# Side-chain edits in a nanobody against a Pseudomonas peptidase

A tyrosine, the only one in the target sequence, lay amid the helical surface covered by this nanobody, with acidic residues, small hydrophobic patches and an arginine making up much of the remaining site. The target was a peptidase from Pseudomonas, or possibly one domain of it. The structures and the direction of every change in binding were computed, and none was checked by measurement.

Target sequence: MGMNRPSQKLRQELLDMAATGDELVTEVSRIAERCDEMAAFLLRGLLGRMYDNVVQLEALAEEVRAGRIVRQSPDES

Starting nanobody: QLQLVESGGGLVQAGGSMRLSCAASGTATILAMGWHRQAPGKQRELVARIGPYAIRYDDSVKGRFTISRDNTKNTVYLQMNSLKVEDTAVYYCAALARVYEGGGDLVERYWGQGTQVTVSS

The predicted pose of the binder on its target:
Amino acid sequence: MGMNRPSQKLRQELLDMAATGDELVTEVSRIAERCDEMAAFLLRGLLGRMYDNVVQLEALAEEVRAGRIVRQSPDES
Amino acid sequence: QLQLVESGGGLVQAGGSMRLSCAASGTATILAMGWHRQAPGKQRELVARIGPYAIRYDDSVKGRFTISRDNTKNTVYLQMNSLKVEDTAVYYCAALARVYEGGGDLVERYWGQGTQVTVSS
Repeated sequence: MGMNRPSQKLRQELLDMAATGDELVTEVSRIAERCDEMAAFLLRGLLGRMYDNVVQLEALAEEVRAGRIVRQSPDES
Repeated sequence: QLQLVESGGGLVQAGGSMRLSCAASGTATILAMGWHRQAPGKQRELVARIGPYAIRYDDSVKGRFTISRDNTKNTVYLQMNSLKVEDTAVYYCAALARVYEGGGDLVERYWGQGTQVTVSS
């Protein structure tokens, strides 16, 4: 089933946001490895929240692909 | 805690194929698994990642590499086709896992030991 063009763009935007989030999780993980005990503990807590957002963005992108979320074709003048 | 055991690396001719495997064991809840690589003089970089809803590839490997997961064995695979000399690197299995520690719900990244992949021309 093909998506309409606005929905294809929405899916790509969600995946791009998820990719950015995943890159940030990677970078914060690298920083946490070099921090003292207290800072590393705090960063690892933040990583959980950051990764939850990545998963949610990817889940939304899948709902768009599956047709459960559809972006209307507005008047885009 | 989580342990990652890699297998499958080695020497291959350009244009050839190779398959890497990584088995995960331990008590941590795995959120995502994937592969990173580090070429001489470069930083470790993402190659492919598989999560619950999406698979992500670096642009340099799209169409040539395929990541897959066997959920019954907690094992991730990387099928590498049409290999190029530029793919030469140490490949590391990676996992992102949720752990409970110090009264907190934390996320931690785990790495395998790495396996050398060498692509000769």

Residues are numbered sequentially along each chain, without an antibody numbering scheme. In the starting model, the binder's Leu31 in CDR1 and Leu96 in CDR3 rested against that tyrosine, Tyr51. CDR2 presented Arg49 and Arg56 to the target's Asp22 and Glu58, while CDR3 extended over the target's Thr26, Phe41, Arg44 and Asp52. Each variant was made from the best design so far, called the incumbent, and compared with it.

1. The first variant had serine in place of Arg109, a CDR3 residue that formed a hydrogen bond with the target's Thr26. With this edit, the binder was predicted to end up binding about as well as before. The serine hydrogen-bonded to the target's Ser29 instead, and the binder's Arg56 picked up a contact with the target's Ala18. One polar contact had apparently been traded for another of similar worth. The starting design remained the incumbent.

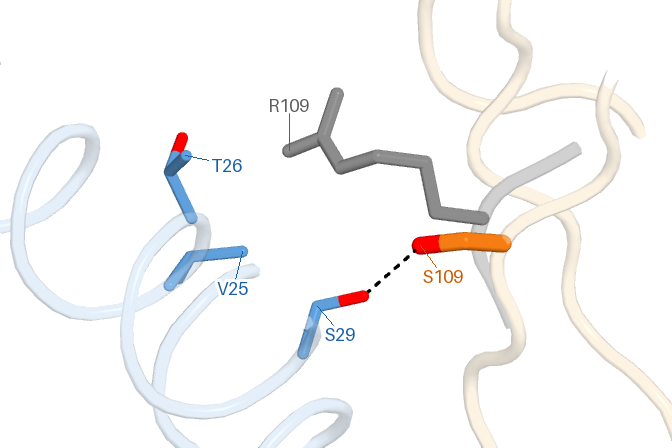
Serine in place of Arg109 is shown with target residues Val25, Thr26 and Ser29, the old side chain in gray, the new one in orange and the target's residues in blue. These views use one predicted model apiece and draw its polar contacts as dashes; a bond that most other predictions lack is treated as absent in the text.

2. Next came tryptophan in place of Glu108, which lay in CDR3 against the target's Arg44 and formed a salt bridge with it. The thing to know about this edit is that it weakened the predicted interaction. The variant could not be placed reliably on the target, so its contacts were unknown. A bulky, rigid indole may have been hard to fit where a flexible polar chain had been. Glu108 stayed.

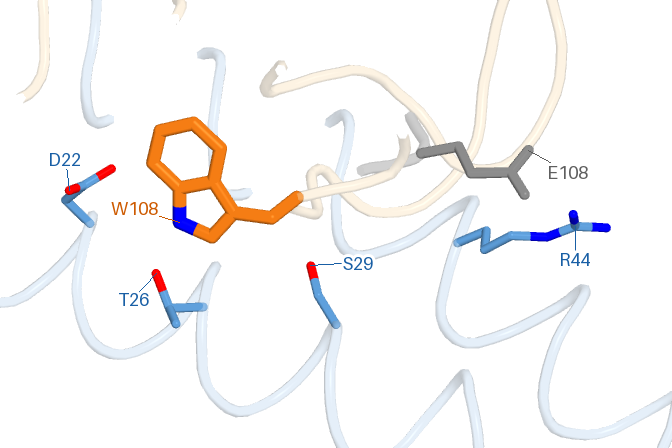
Tryptophan in place of Glu108 is laid onto the earlier design's pose, with target residues Asp22, Thr26, Ser29 and Arg44.

3. This variant carried tyrosine in place of Arg109, the hydrogen-bond partner of the target's Thr26. Looking at this edit, the computed binding verdict was neutral. The tyrosine leaned against the target's Ser29, and the bond to Thr26 was gone. Contact from the ring plausibly made up for that loss without adding anything more, and the incumbent was kept.

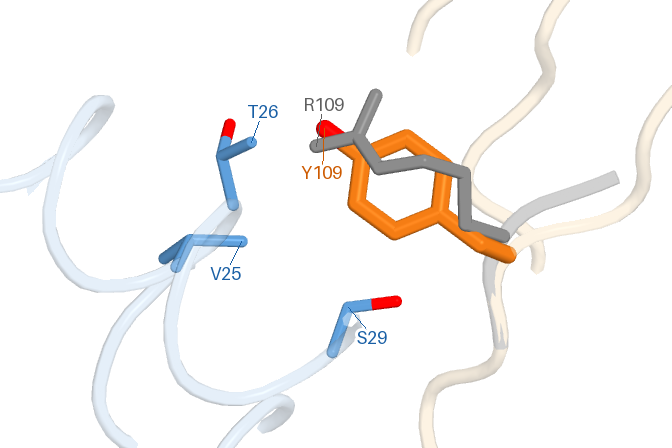
Tyrosine in place of Arg109 is shown with target residues Val25, Thr26 and Ser29.

4. Glutamine in place of Glu108 removed the charge from the side chain that lay along the target's Arg44 and paired with it. The predicted effect on binding, judged against the incumbent, was an improvement. Glutamine kept the close contact with Arg44 but gave up the salt bridge, so the contacts alone did not explain the gain. One possibility is that a neutral amide cost less to draw out of water than a carboxylate of the same shape, a cost that salt bridges do not always repay. The Gln108 variant became the incumbent.

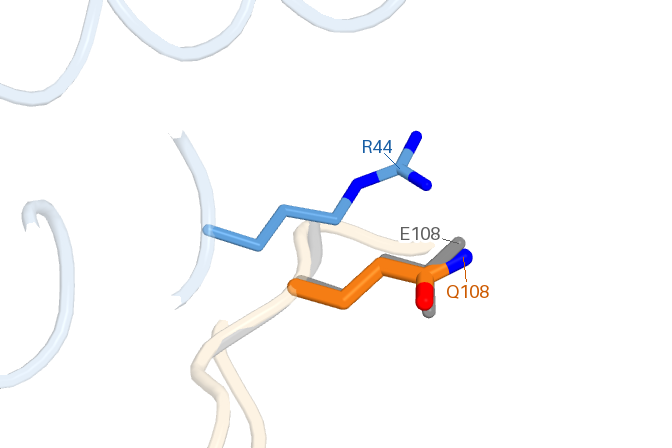
Glutamine in place of Glu108 is shown with the target's Arg44.

5. Leucine in place of Gly102 added a branched hydrophobic side chain at a CDR3 position that had only grazed the target's Phe41. Relative to the incumbent, the edit made the modelled interaction neither stronger nor weaker. The leucine did settle against the phenylalanine ring. Any benefit from covering that ring may have been offset by losing glycine's backbone freedom, and the edit was not carried forward.

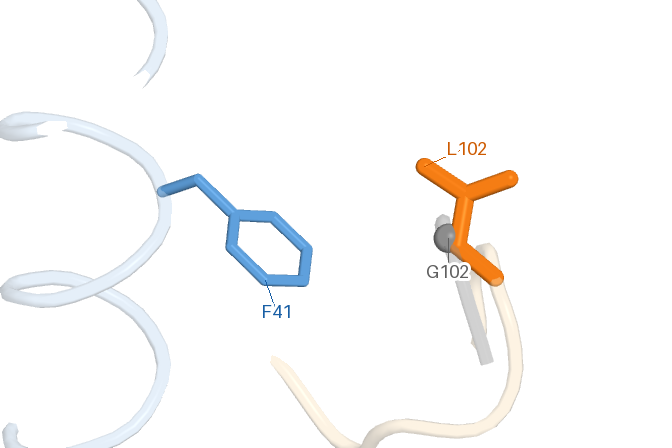
Leucine in place of Gly102 is shown with the target's Phe41.

6. Methionine in place of Gly102 put a longer, unbranched chain at the same glancing contact with the target's Phe41. Between this variant and the incumbent, predicted binding was a tie. Methionine also lay against the ring. Since differently shaped hydrophobic side chains had reached Phe41 to no advantage, extra contact there seemed to be worth little. Gly102 was retained.

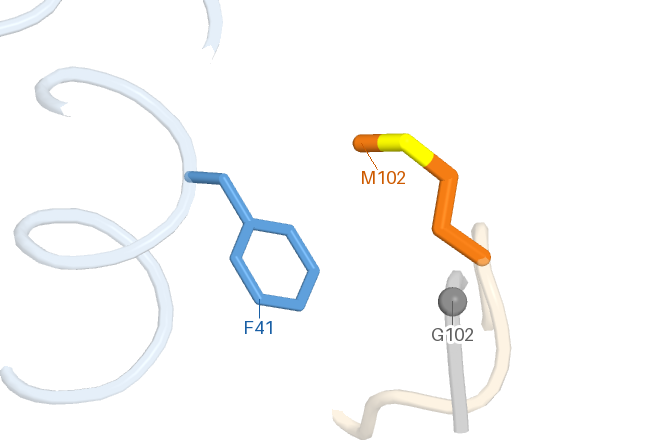
Methionine in place of Gly102 is shown with the target's Phe41.

7. Alanine in place of Arg109 left a methyl group where the arginine had hydrogen-bonded to the target's Thr26. As for this edit, the binder ended up with worse predicted binding. Alanine only brushed the target's Ser29, and the binder's Leu96 lost its contact with the target's Val25. Serine and tyrosine had each supplied a substitute for the arginine's contact, whereas alanine supplied almost none. The position therefore seemed to need a side chain able to engage Thr26 or Ser29, and the incumbent stood.

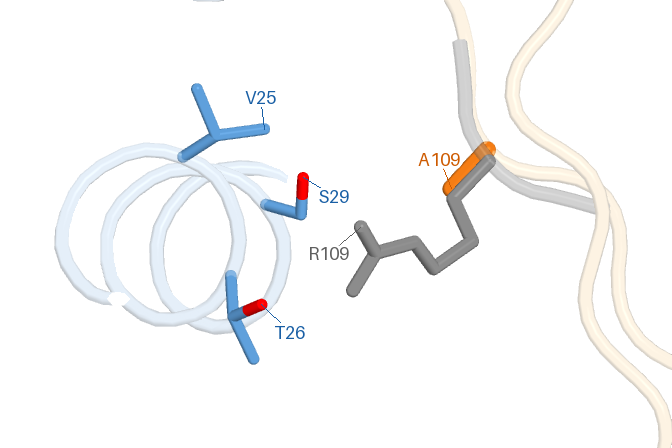
Alanine in place of Arg109 is shown with target residues Val25, Thr26 and Ser29.

8. Tyrosine in place of Val99 changed a CDR3 residue that had no lasting contact with the target. The thing to know here is that the edit strengthened the computed interaction. The tyrosine made only a marginal contact with the target's Arg44, too little to account for the result. It may have helped to support the shape of the loop, although the contacts did not establish this. Tyr99 joined Gln108 in the new incumbent.

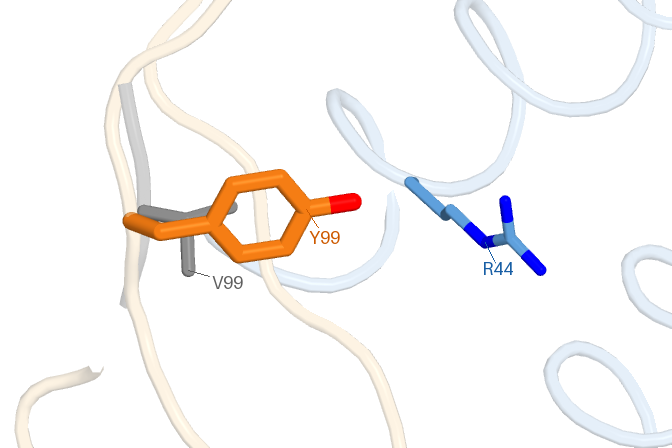
Tyrosine in place of Val99 is shown with the target's Arg44.

9. In CDR2, asparagine in place of Arg56 replaced a residue that rested on the target's Ala19 and formed salt bridges with its Asp22 and Glu58. Looking at this edit, the predicted binding verdict was unfavorable. Asparagine kept only a faint contact with Glu58. Being short and neutral, it probably lacked both the reach and the charge that this acidic patch called for. Arg56 was kept.

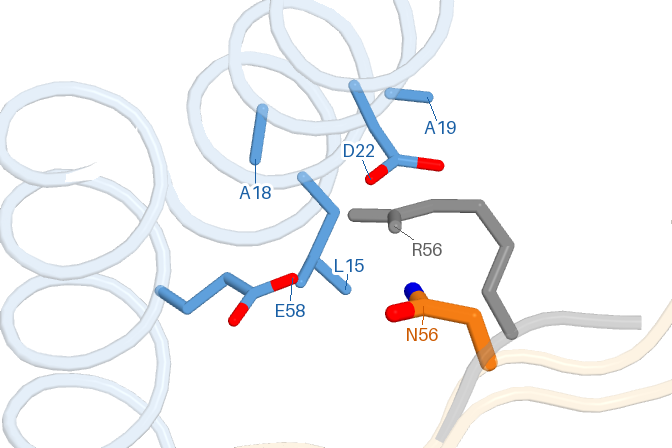
Asparagine in place of Arg56 is shown with target residues Leu15, Ala18, Ala19, Asp22 and Glu58.

10. Glutamine in place of Leu106 introduced a polar group where CDR3 lay against the target's Phe41 and Arg44. The effect on modelled binding, judged against the incumbent, was neutral. Glutamine preserved those contacts and added a hydrogen bond to the backbone of Phe41, while the binder's Arg56 lost its salt bridge to the target's Glu58. The new bond may have been cancelled by that loss or by the cost of partly burying an amide. Leu106 remained.

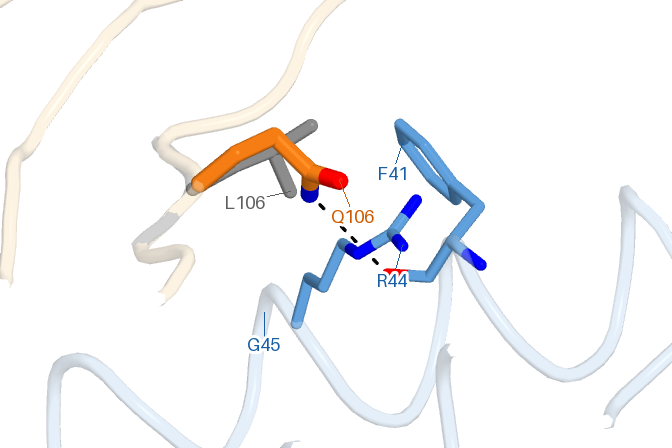
Glutamine in place of Leu106 is shown with target residues Phe41, Arg44 and Gly45.

11. Isoleucine in place of Val107 enlarged a CDR3 side chain by a single carbon. The valine sat against the target's Leu47 and Gly48, and its backbone hydrogen-bonded to the backbone of the target's Arg44. Relative to the incumbent, the edit made the predicted interaction weaker. Isoleucine kept all these contacts and also reached the target's Tyr51, so no lost contact explained the result. With the backbones held close together, even a little extra bulk may have strained the fit. Val107 stayed.

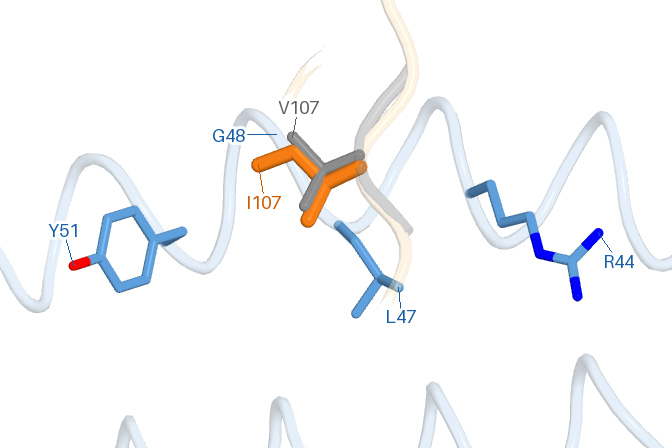
Isoleucine in place of Val107 is shown with target residues Arg44, Leu47, Gly48 and Tyr51.

12. Leucine in place of Arg49 altered a CDR2 residue that, in the incumbent, pressed against the target's Asp22 and formed a salt bridge with it. Between variant and incumbent, the advantage in predicted binding went to the incumbent by a wide margin. No trustworthy bound arrangement emerged for the variant. A likely reason is that leucine would have faced the aspartate with a hydrocarbon group, offering neither an opposite charge nor a hydrogen bond. Arg49 was retained.

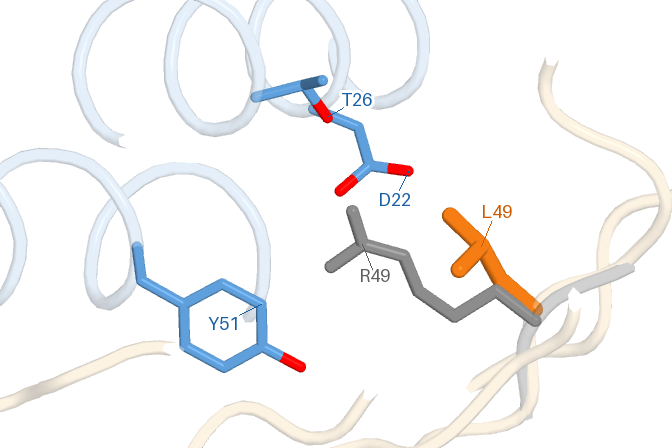
Leucine in place of Arg49 is laid onto the earlier design's pose, with target residues Asp22, Thr26 and Tyr51.

13. Lysine in place of Arg109 exchanged one positive side chain for another. In this incumbent, the arginine both lay against the target's Thr26 and hydrogen-bonded to it. With this edit, the binder was predicted to end up binding better. Lysine preserved those contacts and added a hydrogen bond, involving the backbone, with the target's Ser29. Its slimmer end may have let the position engage Thr26 and Ser29 together, which arginine, serine, tyrosine and alanine had not done. Lys109 was carried forward with Tyr99 and Gln108.

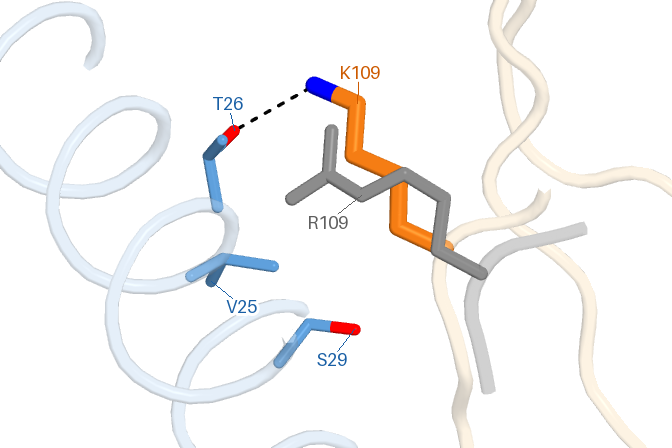
Lysine in place of Arg109 is shown with target residues Val25, Thr26 and Ser29.

14. Leucine in place of Arg98 changed the CDR3 residue that formed a salt bridge with the target's Asp52. The thing to know about this edit is that it weakened the modelled interaction. The leucine found no consistent partner on the target. The charge pair had apparently been useful, and nothing replaced it, so the incumbent kept Arg98.

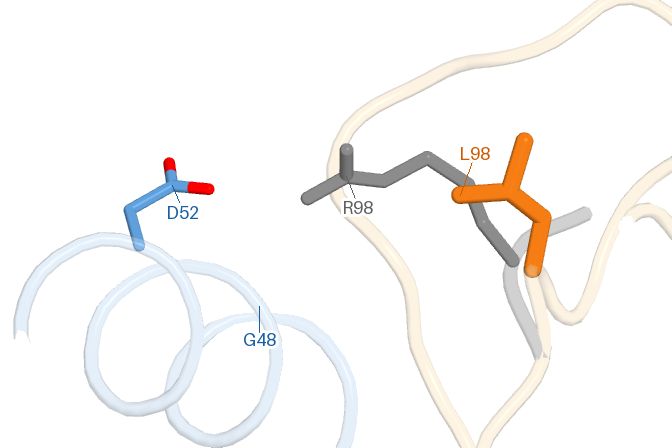
Leucine in place of Arg98 is shown with target residues Gly48 and Asp52.

15. Tryptophan in place of Val107 put a large aromatic ring at the position that touched the target's Leu47 and Gly48 and bonded backbone to backbone with its Arg44. Looking at this edit, the computed binding verdict was unfavorable. Tryptophan held those contacts and spread onto the target's Gly45, but the binder's Arg98 lost its salt bridge to the target's Asp52. Making room for the ring may have shifted the loop. Together with the isoleucine result, this suggested a limit on size, and Val107 remained.

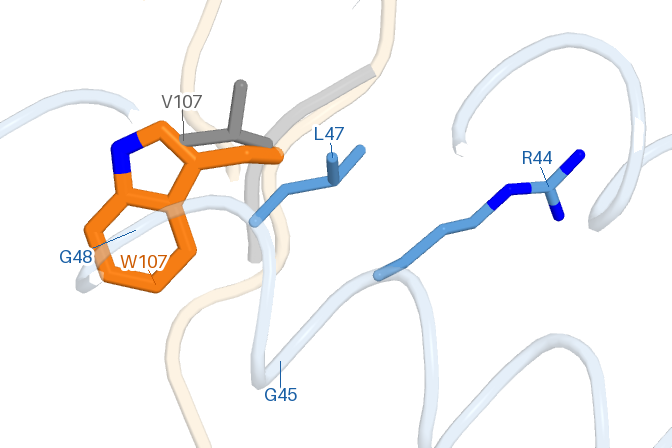
Tryptophan in place of Val107 is shown with target residues Arg44, Gly45, Leu47 and Gly48.

16. Glutamate in place of Gly104 added an acidic side chain at a CDR3 position that had just skimmed the target's Phe41. The expected effect on binding, judged against the incumbent, was neutral. Glutamate made fuller contact with Phe41. As at binder position 102, covering more of this residue appeared to bring little, and the edit was not kept.

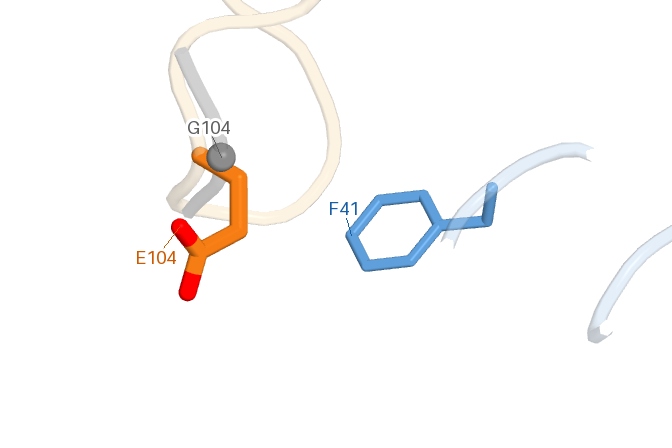
Glutamate in place of Gly104 is shown with the target's Phe41.

The best design overall combined tyrosine in place of Val99, glutamine in place of Glu108 and lysine in place of Arg109, all in CDR3.

Final nanobody: QLQLVESGGGLVQAGGSMRLSCAASGTATILAMGWHRQAPGKQRELVARIGPYAIRYDDSVKGRFTISRDNTKNTVYLQMNSLKVEDTAVYYCAALARYYEGGGDLVQKYWGQGTQVTVSS

It was predicted to bind far better than the starting design, although confidence in its modelled interface was only moderate. In that model, the binder's Gln108 hydrogen-bonded to the target's Arg44, and the starting salt bridge between the binder's Glu101 and Arg44 no longer appeared.

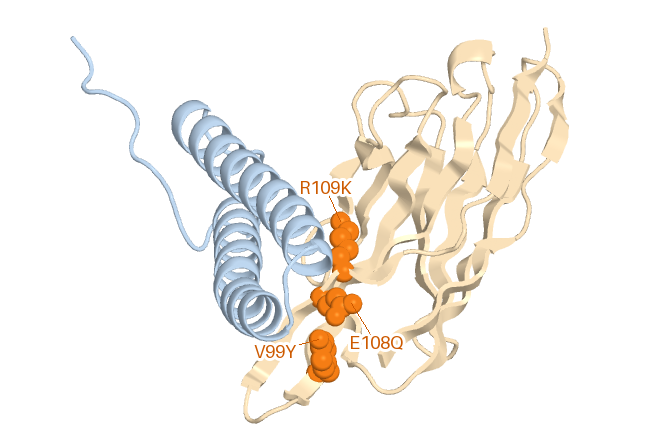
The whole final complex is shown with the target in pale blue, the binder in pale orange and the side chains that differ from the start as orange spheres.

Against this target, the predictions favored long, positive side chains opposite the acidic residues, with the binder's Arg49 and Arg56 at the patch formed by Asp22 and Glu58, and its Arg98 at Asp52. Each neutral replacement tried there lowered predicted binding, most severely at position 49. The binder's Leu31 and Leu96 covered the target's Tyr51, and its Pro52 and Tyr53 covered the target's Val55, though no variant tested these positions.

Within CDR3, the predictions favored a compact valine at 107, a neutral amide at 108 beside the target's Arg44, and a lysine at 109 that engaged the target's Thr26 and Ser29. They also preferred tyrosine to valine at 99, for reasons the contacts left unclear. Added contact with the target's Phe41 from binder positions 102, 104 or 106 brought no predicted gain. The choices to avoid were larger side chains at 107, tryptophan at 108, alanine at 109, and the loss of the arginines that faced the target's acidic residues.